An antibody Fv against a bacterial DUF4258 protein

The target is a bacterial protein containing a DUF4258 domain, and the sequence used may represent just one domain of it. The site considered here spans helices and neighbouring strands. All structures and binding outcomes below are computed; none is measured.

Target sequence: MPILSLKSARSKIREILQGGHSTVFPTVHCKERMIERNVQMDDLLHLLFWGTVEHGQELDDKAQNIFRVTGGDIEGEPLIVVVQIVIEDNRLNCISVF

Starting Fv: VH: QVQLQESGPGLVKPSETLSLTCAVSGYSVSSIPYLGWIRQPPGKGLEWIGSILLRGSTYYNPSLKSRVTISVDTSKNQFSLKLSSVTAADTAVYYCAGADTGSNGLANWGQGTLVTVSS VL: QSVLTQPPSVSAAPGQKVTISCSGSSSNIGNYYVSWYQQLPGTAPKRLIYDNSDRASGIPDRFSGSKSGTSATLGITGLQTGDEADYYCGTIGSGDTYVFGGGTKLEIK

Here is the predicted structure of the unmutated complex.
């Protein structure tokens, strides 16, 4: 599994998002966090497309292509998603929102 | 190198529809993540009109939303602007522009075309 | 009025330095990367800076950008007469909109 740089990750995320909702997979935990924060799928798509991509907090996150994407929801309120890029499956696993 | 070129009538009568086309060369229009139309009235600043994203979703300036349509023709490698019910206030230089894959900014701009709304 | 606020004009002598400010809000500059555009007289805008501080291809390093909070700044050092232009900041706004500053006219005197 290739390890993505920050710039490559940003480009790959946009490429995967061409499939819309069908390529974005929130975990059970992420869905719970989305309910708590009143975050909708369109807010995630917005954030993933426009946000700032940063490395995850731990070194093993780089080996799994796990990144933080920081920005805002559609209304402009601050939002962060932790996302794993699964290149071979052409999908994004959204692990949590903050 | 991506190149963008606006085309369309330079003169439009009030109440009619302004129709412009942006021809894209050097790249597929379907691979540019963000394509937009921007206008600039003479002596004034830049005003974003609207954009179309890779997935075909369109977003418009709220002040123009009821009058604007942006669409893509992938077979011609073009995208277009229609602005209905024009008045003299719509006289401006119209630019098309596109993002690159690695940024949010408008990386490539057309040369612009002046559209005058006059009887 | 423009969503992002810039001074209407700035001026300086050749060889000097200027900064151009761009003030926004948490929903635009606070959330998203800022770009800067140069518009020479009679021409289309050209991207100078993207992602707050990265120079576009071919832009000399005397052009710089930065962002702090809800404000962004374009810096230009070693001013040349060819730098006389209008400068615009731009970024993503709420609802997937794009927003520009009102523009700053740089005069070299």
């Amino acid at each position: 599994m290739p390890i993505l740089s920050l710039k490559s990750a940003r480009s790959k995320i946009r490429e995967i998002l061409q499939g819309g909702h069908s390529t974005v997979f929130p975990t059970v935990h992420c869905k719970e966090r989305m309910i708590e924060r009143n975050v909708q799928m369109d807010d995630l798509l917005h954030l993933l497309f426009w946000g700032t991509v940063e490395h995850g907090q731990e070194l093993d996150d780089k080996a799994q292509n796990i990144f933080r994407v920081t920005g805002g929801d559609i209304e402009g309120e601050p939002l962060i998603v932790v996302v794993q890029i699964v290149i071979e499956d052409n999908r994004l696993n959204c692990i949590s929102v903050f | 190198q991506v190149q963008l070129q606006e085309s369309g009538p330079g003169l439009v009568k009030p109440s009619e529809t302004l129709s412009l086309t942006c021809a894209v060369s050097g790249y597929s229009v379907s691979s540019i993540p963000y394509l937009g139309w921007i206008r600039q009235p003479p002596g004034k600043g830049l005003e974003w009109i609207g954009s179309i994203l890779l997935r075909g979703s369109t977003y418009y300036n709220p002040s123009l939303k009821s009058r604007v349509t942006i669409s893509v023709d992938t077979s011609k490698n073009q995208f277009s602007l229609k602005l209905s019910s024009v008045t003299a206030a719509d006289t401006a230089v119209y630019y098309c522009a596109g993002a690159d894959t690695g940024s949010n900014g408008l990386a490539n701009w057309g040369q612009g075309t002046l559209v005058t709304v006059s009887s | 009025q423009s969503v992002l606020t810039q001074p209407p004009s700035v001026s300086a002598a050749p060889g000097q330095k200027v900064t151009i400010s761009c003030s926004g809000s948490s929903s635009n500059i606070g959330n998203y990367y800022v770009s800067w555009y140069q518009q020479l007289p009679g021409t289309a805008p050209k991207r100078l800076i993207y992602d707050n501080s990265d120079r576009a291809s071919g832009i000399p390093d005397r052009f710089s950008g930065s962002k702090s909070g809800t404000s962004a700044t374009l810096g230009i050092t070693g001013l040349q007469t060819g730098d006389e232009a209008d400068y615009y900041c731009g970024t993503i706004g709420s609802g997937d909109t794009y927003v520009f500053g009102g523009g700053t006219k740089l005069e070299i005197k």

H: and L: mark the binder's heavy and light chains, while target residues carry no prefix. Numbering is sequential along each chain. Each variant is made from, and compared with, the best design so far, called the incumbent. The first incumbent is the starting Fv, which the model cannot place reliably on the target.

1. L:p.Ser94Trp, in CDR-L3, underperforms in silico. A small polar side chain gives way to a bulky indole, but neither version has a dependable placement, so no contact explains the decline.

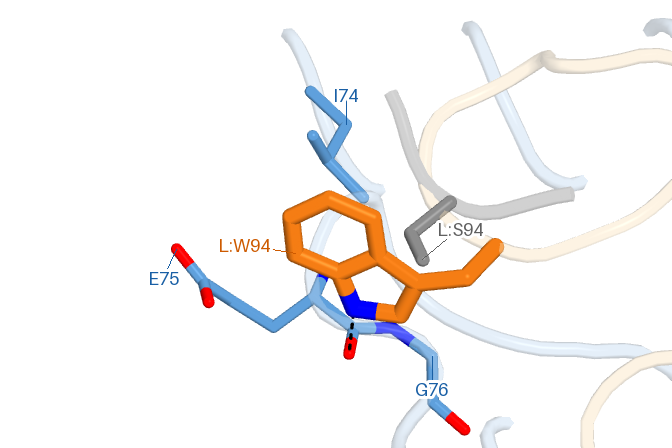
L:p.Ser94Trp with target Ile74, Glu75 and Gly76; in close-ups the old side chain is gray, the new one orange and the target's residues blue. Here and below, any dashes link polar atoms that lie close in one sampled model; the text counts only contacts that most of the models share.

2. L:p.Tyr32Val, in CDR-L1, is predicted to be harmful. Valine is shorter than tyrosine and lacks its ring and hydroxyl. The binding geometry is uncertain before and after, leaving the cause open.

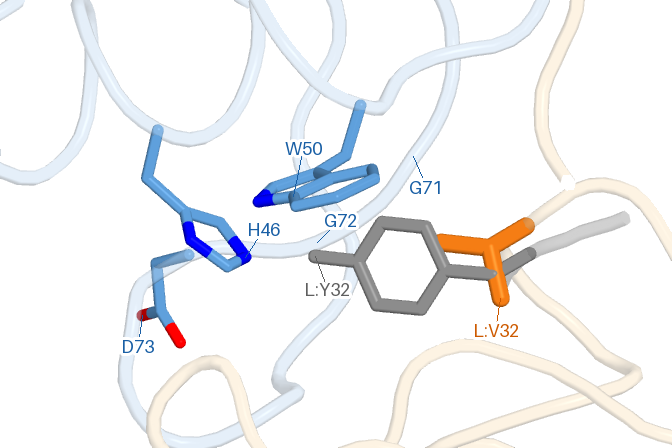
L:p.Tyr32Val with target His46, Trp50, Gly71, Gly72 and Asp73.

3. With L:p.Ile92Phe, in CDR-L3, computed binding goes down. Exchanging a branched aliphatic group for a ring leaves the complex unresolved, and the starting Fv remains the incumbent.

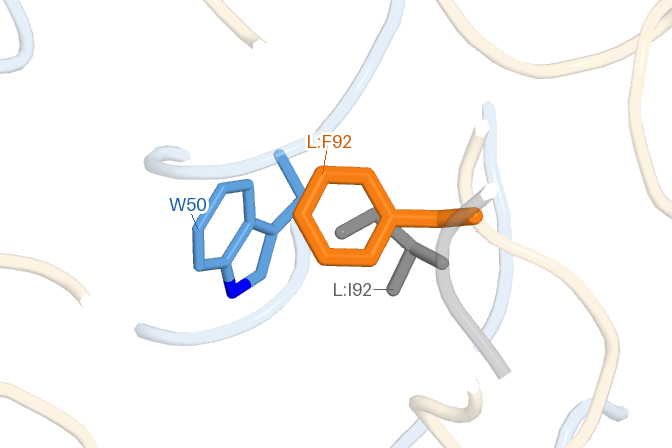
L:p.Ile92Phe with target Trp50.

4. L:p.Asn31Tyr, in CDR-L1, outperforms in silico and is carried forward. A credible complex now appears, with a backbone hydrogen bond between L:Tyr31 and Thr52. The tyrosine also lies against Gly71 and Gly72 and hydrogen-bonds to the backbone of Gly76. Glycines leave the main chain exposed, which plausibly suits a flat ring with a polar tip.

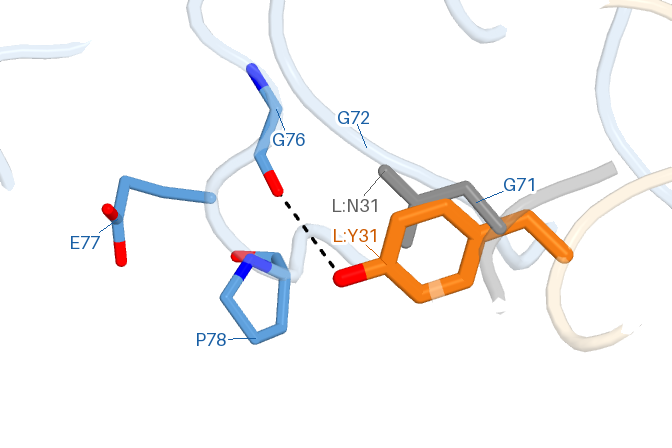
L:p.Asn31Tyr with target Gly71, Gly72, Gly76, Glu77 and Pro78.

5. The variant combining H:p.Tyr34Asn in CDR-H1 and H:p.Arg55Leu in CDR-H2 is predicted to bind more weakly. In the incumbent, H:Tyr34 rests against Trp50, whereas H:Arg55 only grazes the stretch from Leu17 to Gly20. The variant has no reliable placement. Loss of the aromatic contact is the likelier cause, although neither substitution is tested alone.

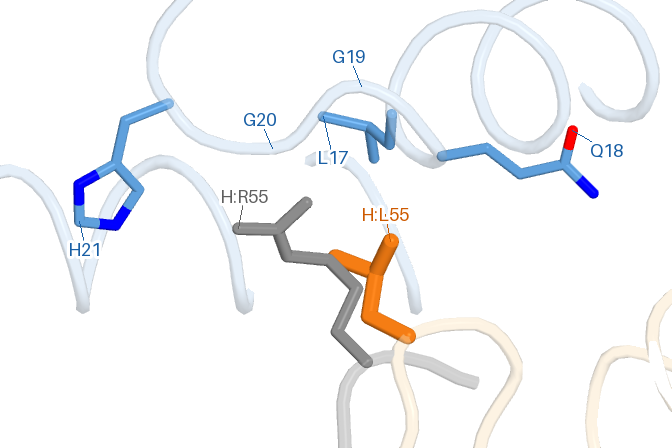
H:p.Arg55Leu with target Leu17, Gln18, Gly19, Gly20 and His21.

6. With H:p.Ser57Tyr in CDR-H2 and H:p.Thr101Pro in CDR-H3, computed binding goes up sharply, and both enter the incumbent. H:Ser57 has no lasting contact, but the longer tyrosine reaches Asp42 and Leu45. At H:101, a backbone hydrogen bond to Arg14 gives way to proline packing against Gln18.

Other contacts shift too: H:Tyr34 gains Phe49, H:Leu54 gains Leu17, H:Leu53 trades Trp50 for His46, and H:Asn104 loses its hydrogen bonds to Arg14 and the Trp50 backbone. Better nonpolar packing may outweigh the lost bonds, but the credit belongs to the pair.

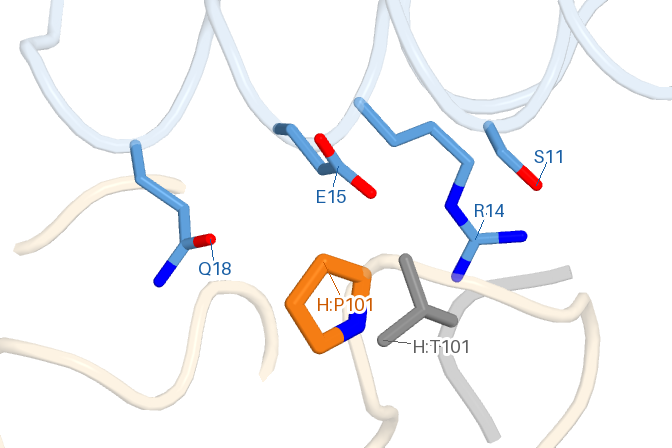
H:p.Thr101Pro with target Ser11, Arg14, Glu15 and Gln18.

7. H:p.Tyr57Phe together with L:p.Tyr32Arg is predicted to be very harmful. The incumbent's L:Tyr32 covers Trp50, Gly51 and Gly71 and hydrogen-bonds to the Gly72 backbone, a fit that a flexible, charged arginine may struggle to reproduce. H:Phe57 keeps the ring that meets Asp42 and Leu45 but drops the hydroxyl. The modelled complex becomes unreliable, and the two effects cannot be separated.

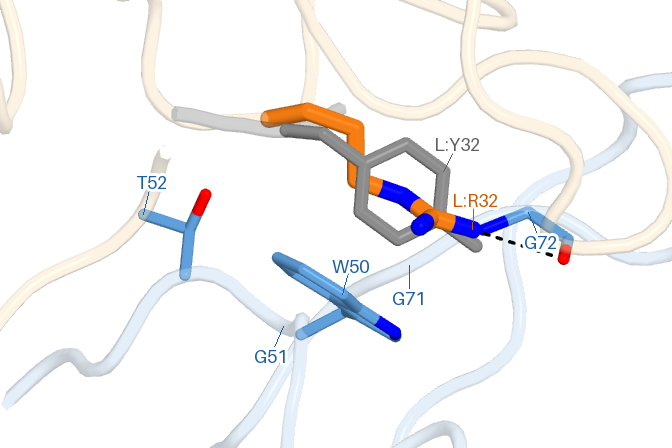
L:p.Tyr32Arg with target Trp50, Gly51, Thr52, Gly71 and Gly72.

8. A variant carrying H:p.Leu54Pro and H:p.Pro101Phe is far less likely to bind, by the model. H:Leu54 ordinarily touches Leu17 and Leu45, and H:Pro101 touches Gln18; after the substitutions, no trustworthy arrangement emerges. Proline restricts the backbone, so adding it to one loop and removing it from another could distort either.

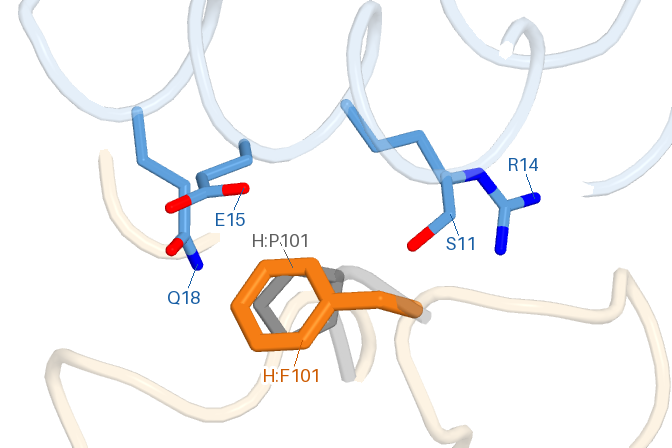
H:p.Pro101Phe with target Ser11, Arg14, Glu15 and Gln18.

9. L:p.Tyr32Leu underperforms by a wide margin in silico. This substitution alone leaves the model unable to settle the Fv on the target. Leucine offers neither a flat face for Trp50 and the glycines nor a hydroxyl for Gly72, suggesting that hydrophobicity is not enough here.

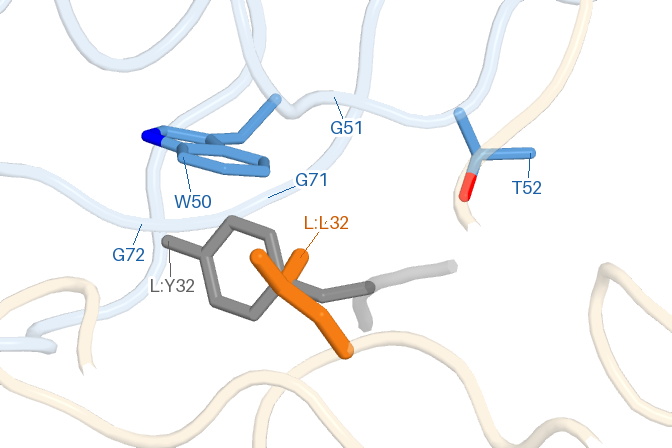
L:p.Tyr32Leu with target Trp50, Gly51, Thr52, Gly71 and Gly72.

10. Computed binding falls steeply with L:p.Tyr32Asn. The placement again becomes uncertain. Asparagine can form hydrogen bonds, but is probably too small to span Trp50 and Gly72 as tyrosine does. A short polar side chain thus appears to be no substitute either.

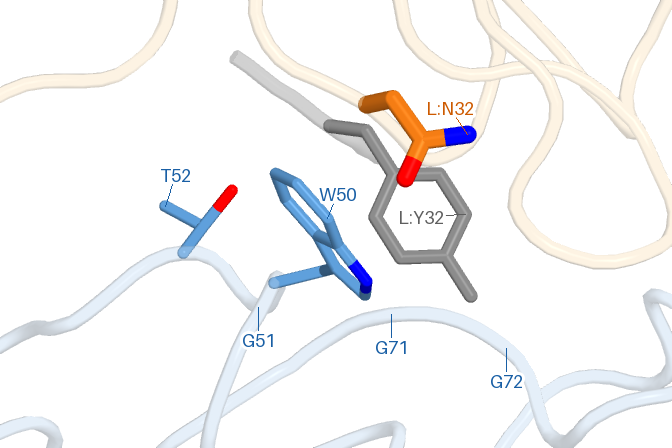
L:p.Tyr32Asn with target Trp50, Gly51, Thr52, Gly71 and Gly72.

11. Pairing H:p.Pro33Leu in CDR-H1 with L:p.Tyr32Ala gives much weaker predicted binding. H:Leu33 keeps proline's contact with Phe49 and adds Leu17 and Gln18, while L:Ala32 gives up the tyrosine's contacts and merely brushes Thr52. H:Asn104 and L:Tyr31 gain some packing, and H:Ser103 loses a backbone hydrogen bond to Arg14. Given the other results at L:32, the missing tyrosine probably dominates.

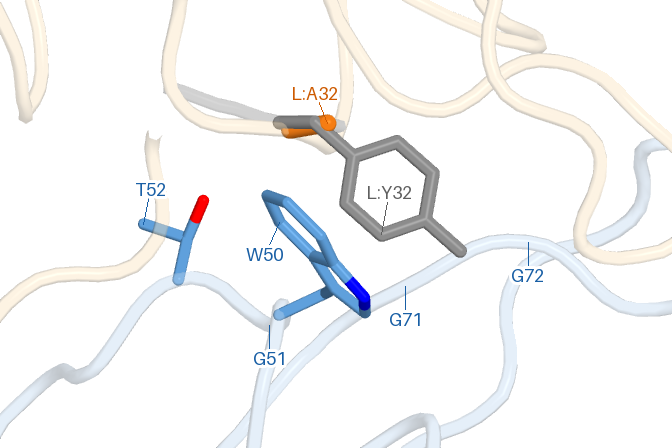
L:p.Tyr32Ala with target Trp50, Gly51, Thr52, Gly71 and Gly72.

12. H:p.Gly56Glu, in CDR-H2, is predicted to be helpful and joins the incumbent. Glycine makes no persistent contact, whereas glutamate hydrogen-bonds to His21, whose imidazole is a natural partner for a carboxylate. Farther away, salt bridges form between L:Asp51 and Arg14 and between L:Asp54 and Arg10. H:Asn104 settles against Arg14 as H:Ser103 loses its backbone bond to that residue. Part of the gain may therefore be indirect.

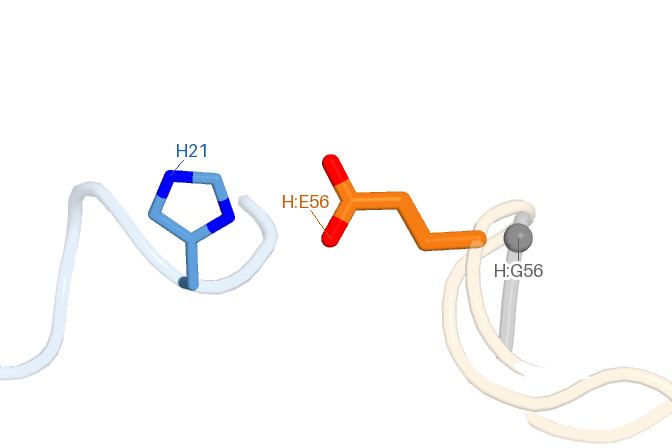
H:p.Gly56Glu with target His21.

13. H:p.Tyr57Trp is predicted to be harmless, leaving computed binding about level. The indole preserves the contacts with Asp42 and Leu45 and extends to His21. The position seems to accept either ring, with no evident reward for extra size, and the incumbent keeps tyrosine.

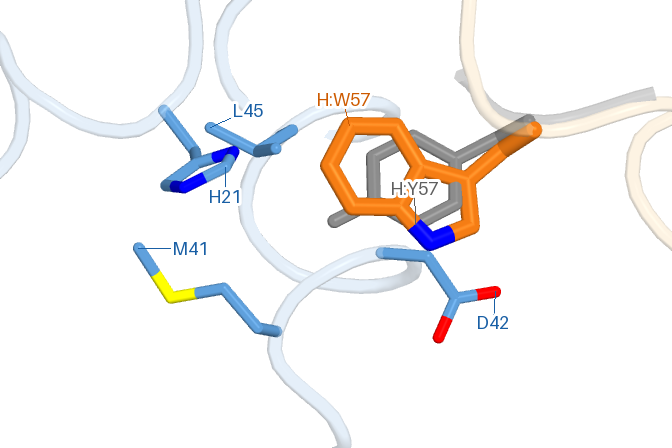
H:p.Tyr57Trp with target His21, Met41, Asp42 and Leu45.

14. H:p.Leu53Tyr in CDR-H2 plus L:p.Asp54Asn in CDR-L2 underperforms badly in silico. H:Tyr53 retains leucine's contacts with Leu45, His46 and Phe49 and adds a hydrogen bond to the Leu45 backbone, but H:Tyr34 loses Phe49. Neutral L:Asn54 forfeits the salt bridge and scarcely reaches Arg10. Crowding near Phe49, the lost charge, or both could be responsible.

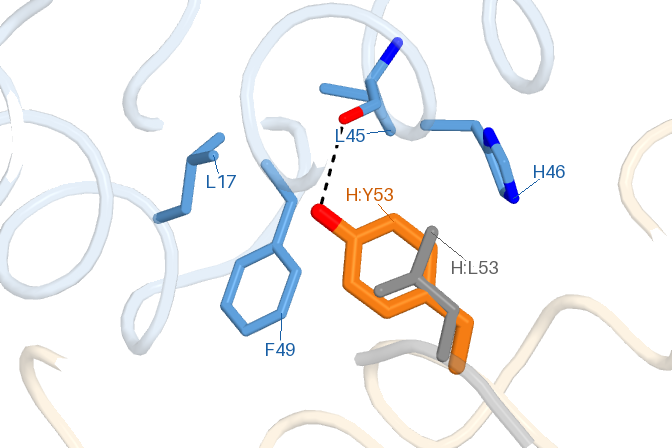
H:p.Leu53Tyr with target Leu17, Leu45, His46 and Phe49.

15. With L:p.Tyr31Trp and L:p.Asp54Leu, the Fv is less likely to bind, by the model. L:Trp31 keeps the backbone bond to Thr52 and spreads onto Thr70 and Glu77, but loses the hydrogen bond to Gly76. L:Leu54 abandons Arg10, the L:Asp51 bridge to Arg14 disappears, and L:Tyr98 leaves Trp50. The broader ring apparently fails to offset these losses, though its own effect is unknown.

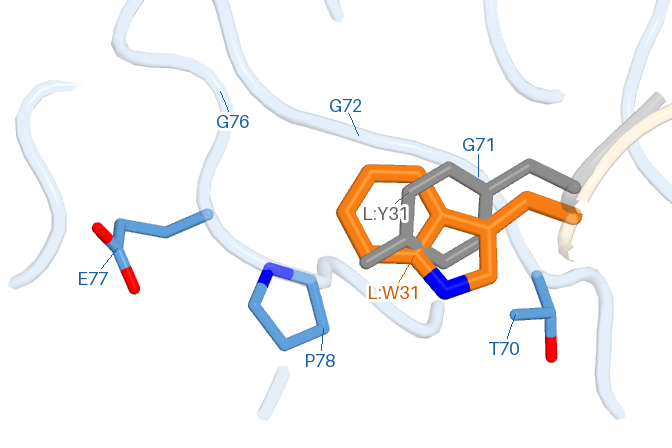
L:p.Tyr31Trp with target Thr70, Gly71, Gly72, Gly76, Glu77 and Pro78.

16. The combination of H:p.Arg55His and L:p.Tyr31Gln lowers computed binding. H:His55 loses arginine's faint contact with Gln18. L:Gln31 keeps the Thr52 bond and hydrogen-bonds to the backbones of Gly71, Gly72 and Gly76, yet packs only against Gly71, no longer reaching Pro78. Elsewhere, H:Ser31 gains a backbone bond to Gln18, while L:Asp54 loses its bridge to Arg10 and L:Asp96 its hydrogen bond to His46. Extra hydrogen bonds may be poor compensation for a ring, but neither substitution is isolated.

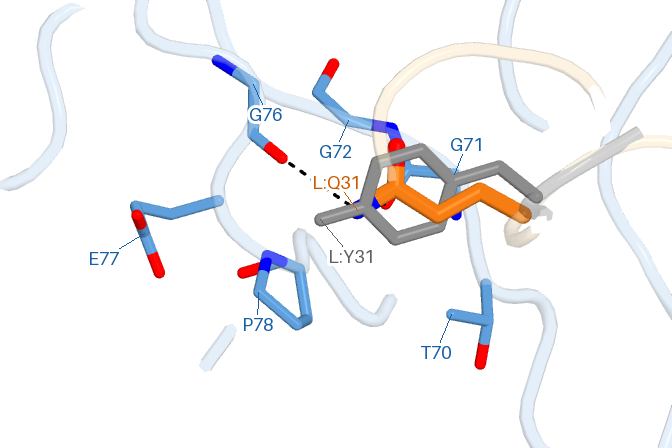
L:p.Tyr31Gln with target Thr70, Gly71, Gly72, Gly76, Glu77 and Pro78.

The best design overall is variant 12, which carries L:p.Asn31Tyr, H:p.Ser57Tyr, H:p.Thr101Pro and H:p.Gly56Glu. It far outperforms the starting Fv in silico, and its interface is modelled with confidence.

Final Fv: VH: QVQLQESGPGLVKPSETLSLTCAVSGYSVSSIPYLGWIRQPPGKGLEWIGSILLREYTYYNPSLKSRVTISVDTSKNQFSLKLSSVTAADTAVYYCAGADPGSNGLANWGQGTLVTVSS VL: QSVLTQPPSVSAAPGQKVTISCSGSSSNIGYYYVSWYQQLPGTAPKRLIYDNSDRASGIPDRFSGSKSGTSATLGITGLQTGDEADYYCGTIGSGDTYVFGGGTKLEIK

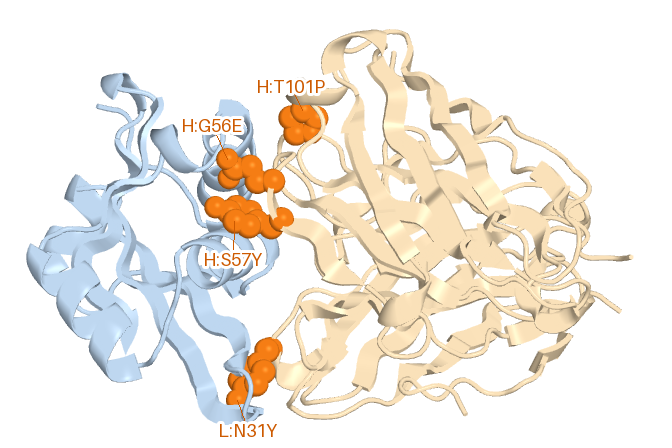
The whole final complex, with the target pale blue, the binder pale orange and side chains that differ from the start as orange spheres.

The predictions favor tyrosines at L:31 and L:32, laying rings over the glycine-rich surface beside Trp50 and hydrogen-bonding to exposed backbone. L:32 appears especially demanding: every variant that replaces its tyrosine fares worse.

On the helices, they favor nonpolar cover for Leu17, Leu45, His46, Phe49 and Trp50, supplied by H:Pro33, H:Tyr34, H:Leu53, H:Leu54, L:Ile92 and L:Tyr98. Tyrosine or tryptophan suits H:57, and proline at H:101 is supported in combination with H:Tyr57. Carboxylates suit the polar margins, with H:Glu56 facing His21 and L:Asp51 and L:Asp54 facing the Arg10 and Arg14 patch.

The model argues against trading the CDR-L1 tyrosines for smaller residues. More tentatively, because the evidence comes from paired substitutions, it disfavors neutralizing L:Asp54, enlarging H:Leu53, shrinking H:Tyr34 or putting proline at H:54. New contacts seem to help only when this existing network largely survives.